Side-chain changes in a nanobody designed against UPF0250 protein PN36_04485

The target was the bacterial UPF0250 protein PN36_04485, possibly a single domain of it: MNDEDIDLFDFPCEFSLKVMGKSADDFEVLIVKIVRRHCQDLGAVTTRSSKGGKYMSVTVAITAQSRIQLDALYTELSGHERVVMVL

The starting nanobody, numbered sequentially rather than by an antibody scheme, was: EVQLVESGGGLVQAGGSLRLSCAASGSISNIYETGWYRQAPGKQRVVVASILVNGLKAYSNSVKGRFTISRDNAKNTVYLQMNSLKPEDTAVYYCWLRTLGGDRYWGQGTQVTVSS

The predicted pose of the binder on its target:
């Protein structure tokens, strides 16, 4: 018996993820495109720059439909060369 | 190598409170999920609380409203605040952690005993 057999999160659930990377004009579009490959409907998308403007973050609201979907999304984002961190 | 160390367990009377801590030693990155499970003698382990990388929390029905999970990312430490303790909460409590790369870690456990 593993933790996978008992999942405390009820799906679907509201979920907000934050993706950080180096500032670039296309970064928000890139992140939204990736998230749309996993999630049909997106909620709010907000973008914030760090002090000095070297980094930016894109926060995307989604309704996560399953643990498998959520894990796959985080795996793709965290492995992407343009992504410094996913929260 | 990463090691998880639990602390804060002990003996407490029913209705009392304890705060468990779990500190990660070593260098760890890409933490995806952390949480707590417990195991009483002769019983199956039960996941009681978890917290995802974005801060979303979940609890088993048996502890909901009484336990609160929290995390200090700067210290790589996760906490379990246990209030209104019952004898049924008596168990060894283990923290666990999963990375985005699929690695999983468990601590050695801390005993919580709730007397009537």
């Amino acid at each position: 018996m593993n933790d996978e057999d008992i999942d405390l999160f009820d799906f679907p659930c509201e979920f907000s993820l934050k993706v950080m990377g180096k500032s670039a004009d296309d970064f928000e579009v890139l992140i939204v495109k990736i998230v749309r490959r996993h999630c049909q409907d997106l909620g709010a998308v907000t973008t914030r720059s760090s002090k000095g403007g070297k980094y930016m973050s894109v926060t995307v609201a989604i309704t996560a439909q399953s643990r498998i979907q959520l894990d796959a999304l985080y795996t793709e984002l965290s492995g992407h060369e343009r992504v410094v961190m996913v929260l | 190598e990463v090691q998880l160390v639990e602390s804060g367990g002990g003996l407490v009377q029913a209705g009392g409170s304890l705060r468990l801590s779990c500190a990660a030693s070593g260098s760890i990155s890409n933490i995806y999920e952390t949480g707590w499970y417990r195991q009483a003698p002769g019983k199956q382990r039960v996941v009681v609380a978890s917290i995802l990388v974005n801060g979303l929390k979940a609890y088993s029905n048996s502890v909901k409203g009484r336990f609160t999970i929290s995390r200090d990312n700067a210290k790589n430490t996760v906490y379990l605040q246990m209030n209104s303790l019952k004898p049924e909460d008596t168990a060894v409590y283990y923290c666990w952690l999963r990375t985005l790369g699929g690695d999983r870690y468990w601590g050695q456990g801390t005993q919580v005993t709730v007397s009537s």

Every structure and every effect on binding below was predicted by computer, and none was measured.

Step 1. The starting design served as the first template, and the change was Y32G in CDR1. Binder Y32 lay against the target's helical D71 and Y74 and hydrogen-bonded to D71. Introducing Y32G sharply lowered the predicted affinity. The variant could not be placed reliably on the target, probably because glycine offered neither the ring nor the hydroxyl that had served this helix.

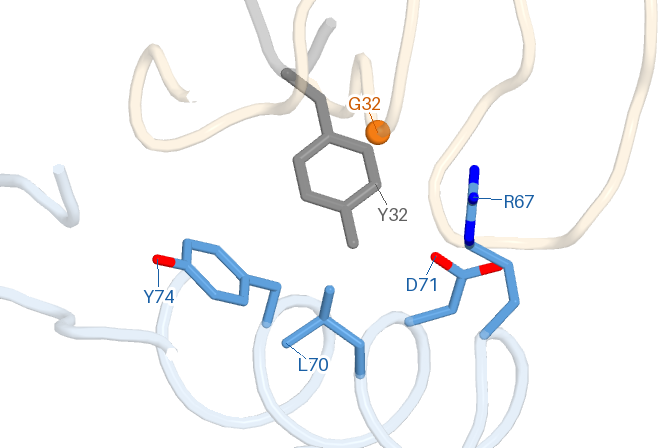
Y32G beside target R67, L70, D71 and Y74, with the old side chain gray, the new residue orange and the target's residues blue. Throughout, dashed lines are the polar contacts of just the one model drawn; some don't hold up in repeat predictions, and the text doesn't count them.

Step 2. K57V changed a CDR2 lysine that only grazed target F9. Applied to this binder, it was predicted to be roughly neutral for binding. Valine also just brushed F9, suggesting a peripheral position. Binder Y37, R45 and W106 picked up contacts with target M1, to no evident benefit, and the template kept K57.

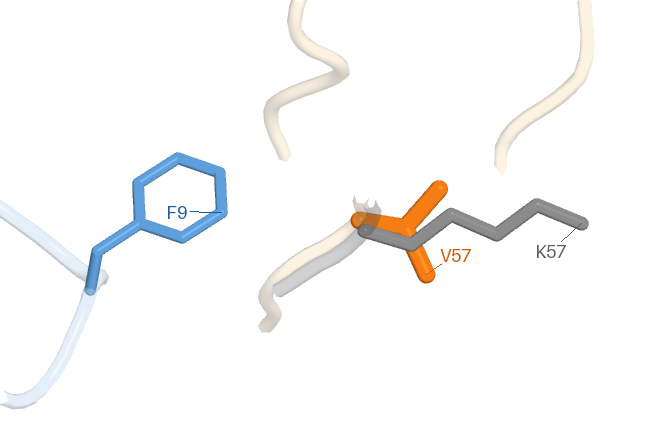
K57V shown with target F9.

Step 3. L56D changed a CDR2 leucine resting on target F9, in a loop, and F15, in a strand. Predicted affinity following L56D turned out lower. Aspartate still reached F9 but lost F15, and its short, charged side chain was probably a poor partner for aromatic rings. The leucine stayed.

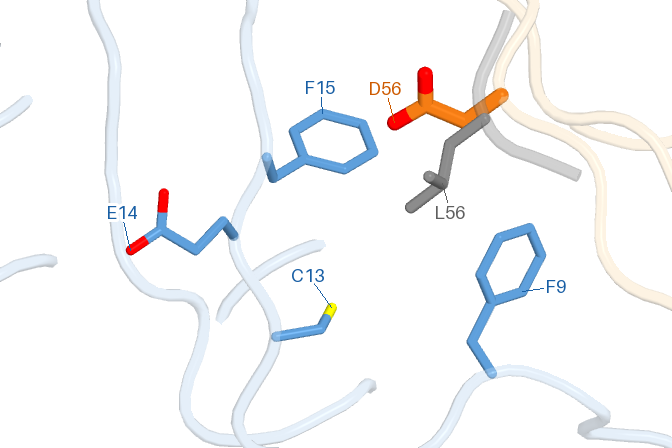
L56D near target F9, C13, E14 and F15.

Step 4. Y59S/L100W/R104K combined changes in CDR2 and CDR3. Binder Y59 skimmed target L8, L100 leaned on target Y74, and R104 formed a salt bridge with target D3. Introducing the three lowered the expected affinity, and they were dropped. No dependable binding arrangement emerged. Tryptophan may have been too bulky beside Y74, but its effect could not be separated from the other changes.

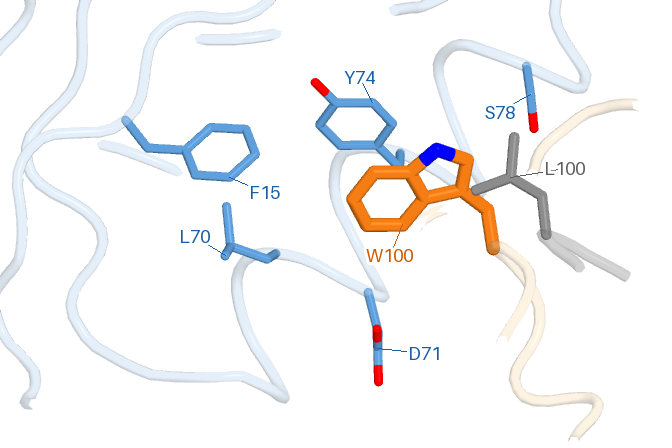
The L100W change with target F15, L70, D71, Y74 and S78.

Step 5. The next changes were V53I/R98N/R104F. V53 in CDR2 touched target Y74 and L87. In CDR3, R98 paired with target D71 while lying near the like-charged target R67, and R104 paired with target D3. Together the changes were predicted to be strongly detrimental, and were discarded. The binder's position became uncertain. Removing the arginines' salt bridges or enlarging the valine could each have contributed.

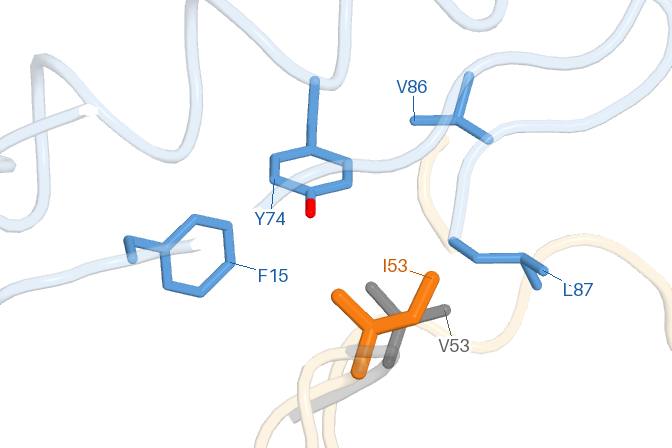
The V53I change with target F15, Y74, V86 and L87.

Step 6. Y32H/S50A/R98E altered both binder residues engaging target D71, along with a CDR2 serine at the edge of target L8 and F9. Modelled affinity turned out much lower, leaving the template as it was. No trustworthy complex was obtained. Glutamate might have suited target R67 but would have faced repulsion from D71, and histidine lacked tyrosine's reach, though no single change could be blamed.

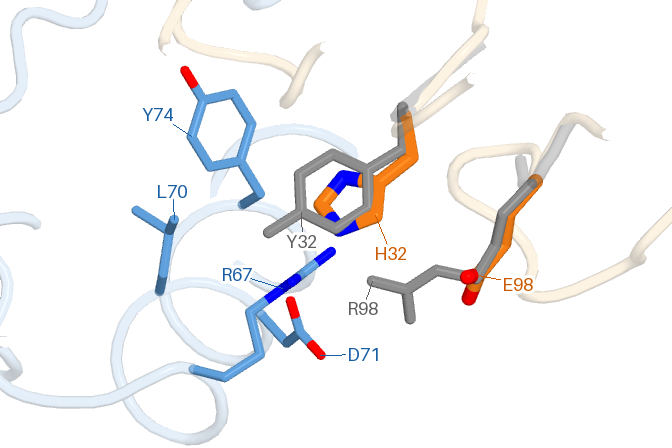
Y32H and R98E, with the variant laid onto the earlier design's pose, beside target R67, L70, D71 and Y74.

Step 7. N54D changed a CDR2 asparagine that contacted target F15 and hydrogen-bonded to the backbone of target S16. Introducing it greatly reduced the predicted affinity, so N54 remained. The variant had no convincing placement. Since the two side chains are almost the same size, the likely cause was chemical: aspartate put a negative charge beside F15 and gave up the amide's hydrogen-bond donor.

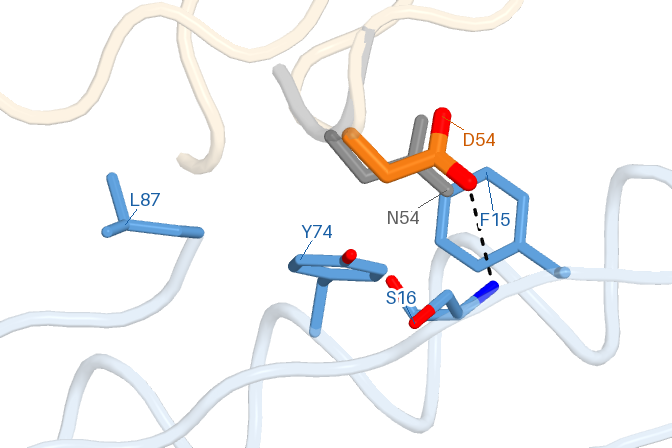
N54D near target F15, S16, Y74 and L87.

Step 8. A58L enlarged a CDR2 alanine that sat against target L8 and F9. Applied to the template, it was predicted to be detrimental to binding and was not kept. How the variant would bind was unclear. Leucine matched its neighbours in hydrophobicity, so lack of room was the more plausible problem.

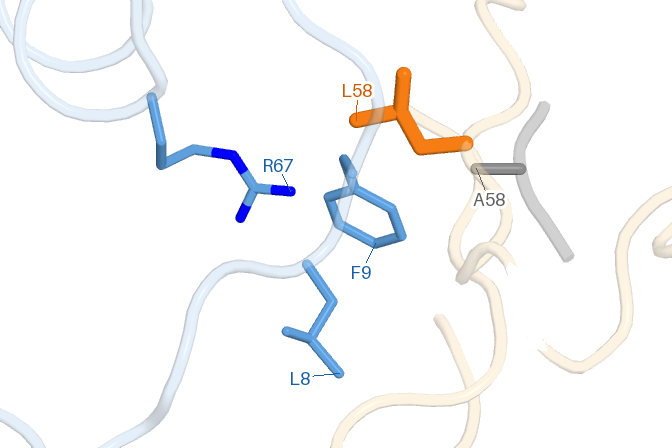
A58L with target L8, F9 and R67.

Step 9. S50Y placed an aromatic ring where the binder's serine had only lightly met target L8 and F9. Computed affinity following S50Y turned out lower, and the serine stayed. Yet tyrosine lay against both residues and hydrogen-bonded to the target's L8 backbone and R67, while binder L100 gained target S78. These contacts did not explain the loss, a reminder that a fuller interface need not be a better one.

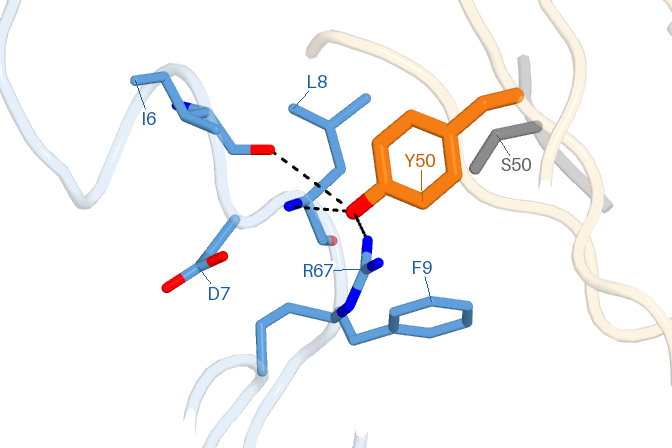
S50Y among target I6, D7, L8, F9 and R67.

Step 10. V53Y changed the binder valine lodged against target Y74 and L87. Introducing it lowered the predicted affinity by a wide margin, and it was set aside. No reliable complex formed in the prediction. The space between the target's helix and strand probably suited a compact, nonpolar side chain and could not take a long ring.

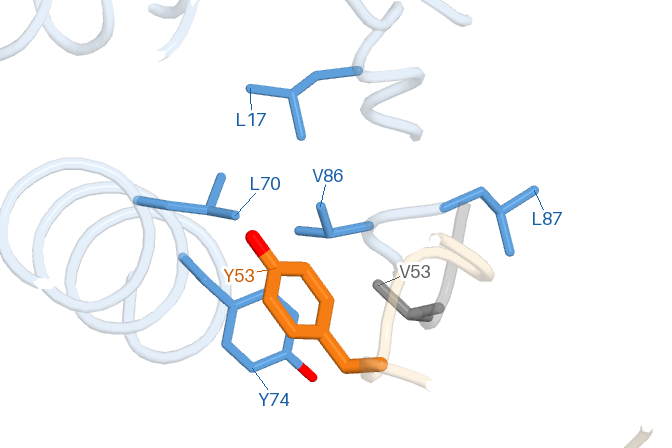
V53Y with target L17, L70, Y74, V86 and L87.

Step 11. A58G removed the binder methyl group that met target L8 and F9. Applied to this binder, it was predicted to be beneficial, and the variant became the template. Glycine made only faint contact, but neighbouring Y59 formed a backbone-to-backbone hydrogen bond with target L8. Binder L56 gained target C13 and L100 gained target S78, while binder L52 and L56 left target F15 and N54 lost its bond to target S16. Read alongside A58L, this suggested that less bulk at 58 let CDR2 settle closer to the target's L8 segment.

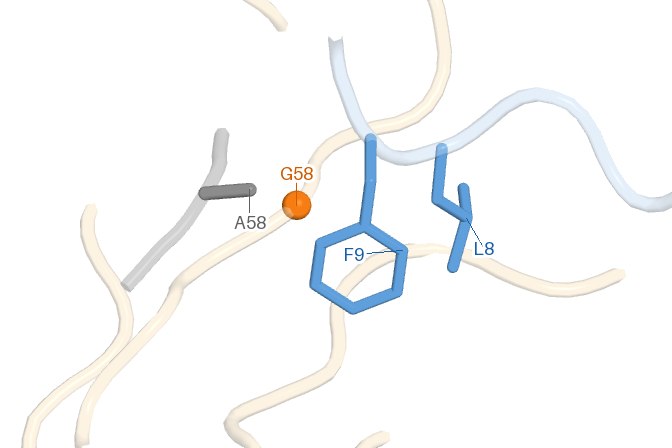
A58G beside target L8 and F9.

Step 12. S50R/Y59M/L100M followed. Binder S50 was marginally in touch with target L8 and F9, Y59 held the backbone bond to L8, and L100 met target Y74 and S78. Predicted affinity turned out higher, and all three changes entered the template. R50 formed a salt bridge with target D5 and lay along L8 and F9, although near the positive target R67. M100 kept the leucine's partners and added target V86, whereas M59 lost the backbone bond and merely brushed L8. The charge pair and methionine's flexible reach were plausible contributors, but neither was tested alone.

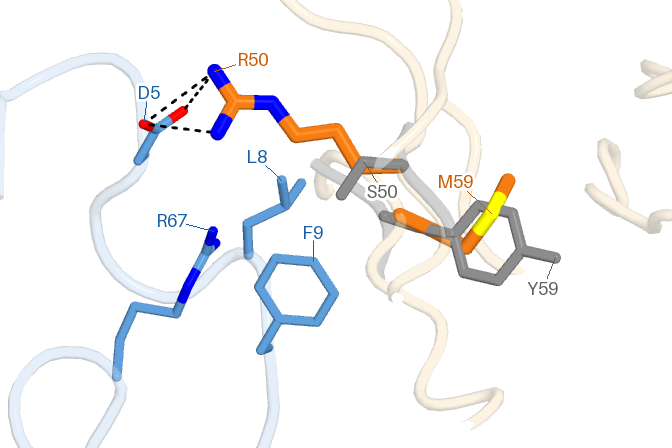
S50R and Y59M with target D5, L8, F9 and R67.

Step 13. L56R changed the binder leucine, which by now contacted target F9, F11 and C13. Introducing it lowered the expected affinity, so it was not adopted. Arginine retained F9 and C13 and hydrogen-bonded to the target's E14 backbone, but lost F11. With aspartate also unfavourable, this nonpolar patch seemed to disfavour either charge.

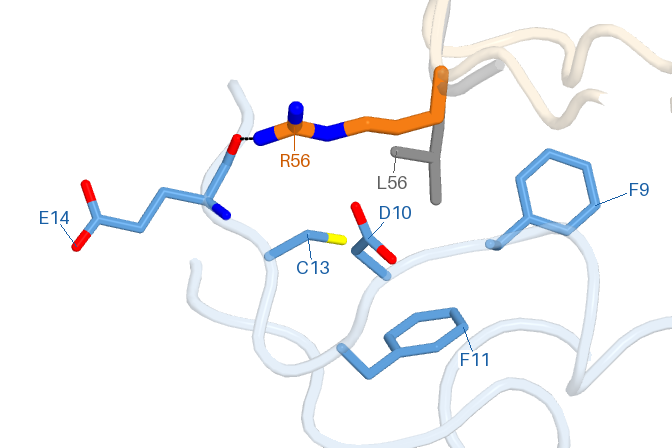
L56R near target F9, D10, F11, C13 and E14.

Step 14. L56I replaced the same leucine, against target F9, F11 and C13, with its isomer. The change was predicted to be about neutral for binding, and the template retained L56. Isoleucine kept F9 and C13 and traded F11 for F15. Hydrophobic character apparently mattered more here than the exact branching.

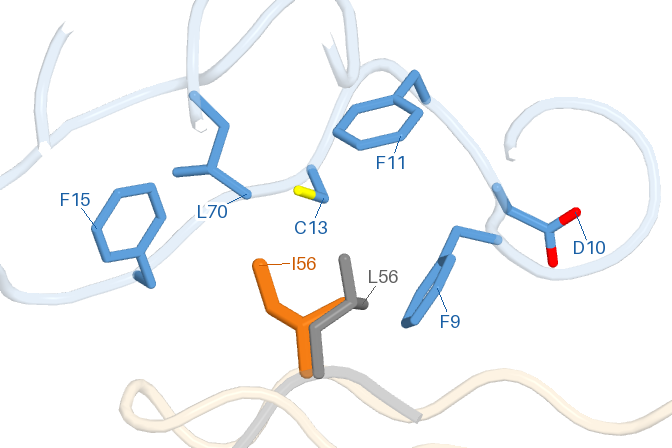
L56I with target F9, D10, F11, C13, F15 and L70.

Step 15. N54Y enlarged the binder asparagine, whose remaining partner was target F15. Modelled affinity following N54Y turned out lower, and the template was unchanged. Tyrosine reached target F15, L17, L70 and Y74 and hydrogen-bonded to the backbone of the last two. However, binder V53 lost target L87, R98 lost its salt bridge to target D71, and M100 lost target S78. Fitting the ring probably displaced the surrounding interface.

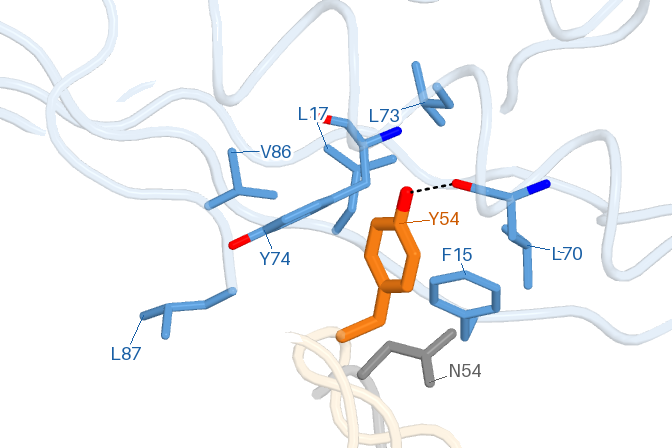
N54Y among target F15, L17, L70, L73, Y74, V86 and L87.

Step 16. L52I changed a CDR2 leucine lying against target F9 and R67. Introducing it raised the predicted affinity, and this variant became the template. Isoleucine preserved both contacts and also reached L70 on the target's helix. Moving the branch nearer the backbone probably improved the nonpolar fit without adding volume.

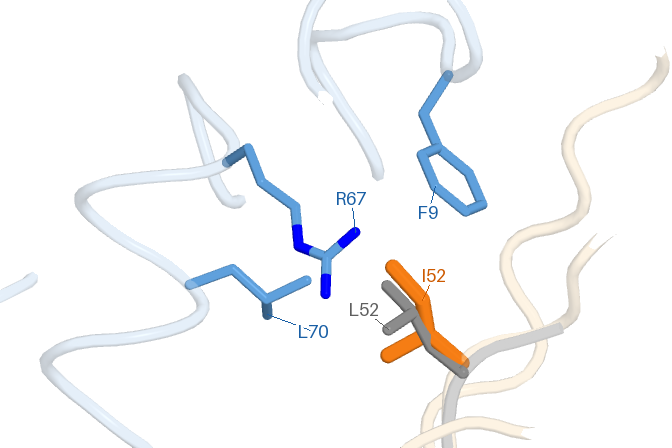
L52I beside target F9, R67 and L70.

Step 17. N54H put an imidazole ring in place of the binder amide next to target F15. Applied to the template, it was predicted to be severely detrimental and was rejected. Histidine touched target F15 and L87, and binder M59 made a backbone bond with target L8, but I52 lost target L70. These shifts did not readily explain so large a drop, although the result fitted the view that this site preferred a small, neutral side chain.

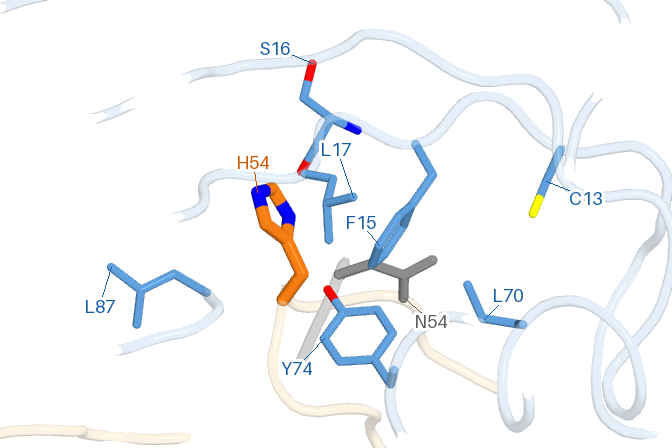
N54H with target C13, F15, S16, L17, L70, Y74 and L87.

Step 18. L56I was tried on the template carrying I52, where binder L56 still met target F9, F11 and C13. Predicted affinity turned out essentially unchanged, and leucine was kept. Isoleucine again exchanged F11 for F15, suggesting that the nearby change at 52 had not altered this position's tolerance.

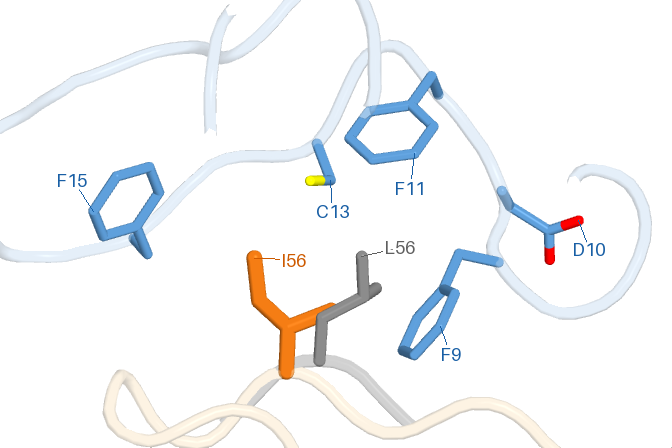
L56I near target F9, D10, F11, C13 and F15.

The best design overall was the template from step 16, carrying S50R/L52I/A58G/Y59M/L100M. Its interface was modelled with confidence, and its predicted binding was far better than that of the starting design. Its sequence was: EVQLVESGGGLVQAGGSLRLSCAASGSISNIYETGWYRQAPGKQRVVVARIIVNGLKGMSNSVKGRFTISRDNAKNTVYLQMNSLKPEDTAVYYCWLRTMGGDRYWGQGTQVTVSS

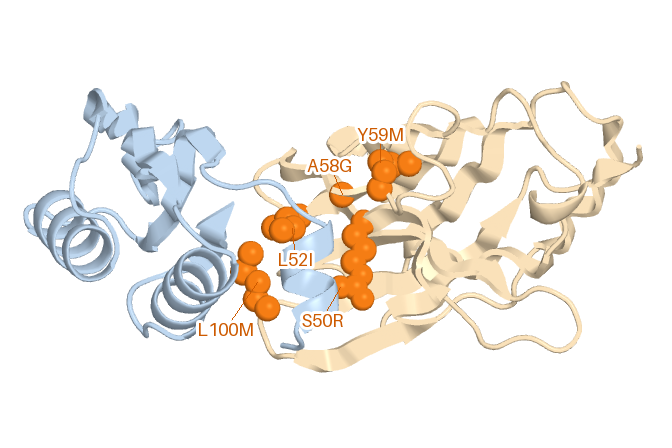
The whole final complex, with the target pale blue, the binder pale orange and the side chains that differ from the start as orange spheres.

On the target's helix, the predictions favoured the binder's Y32, with its ring against Y74 and its hydrogen bond to D71. Binder E33 paired with target R67 but was never varied. M100 spanned target Y74, S78 and V86, and R50 paired with target D5, though these two were supported only jointly with M59. R98 and R104 were changed only in combinations and had lost their starting salt bridges in the final model, so their importance stayed uncertain.

Across the target's nonpolar surface, the predictions favoured closely fitted CDR2 side chains: isoleucine at 52 against F9, R67 and L70, compact valine at 53 against Y74 and L87, neutral asparagine at 54 beside F15, and leucine or isoleucine at 56 against F9 and C13. Glycine was preferred at 58, next to target L8. The changes they disfavoured were removing the side chain at 32, placing tyrosine at 50 or 53, putting aspartate or a ring at 54, introducing either charge at 56, and adding bulk at 58.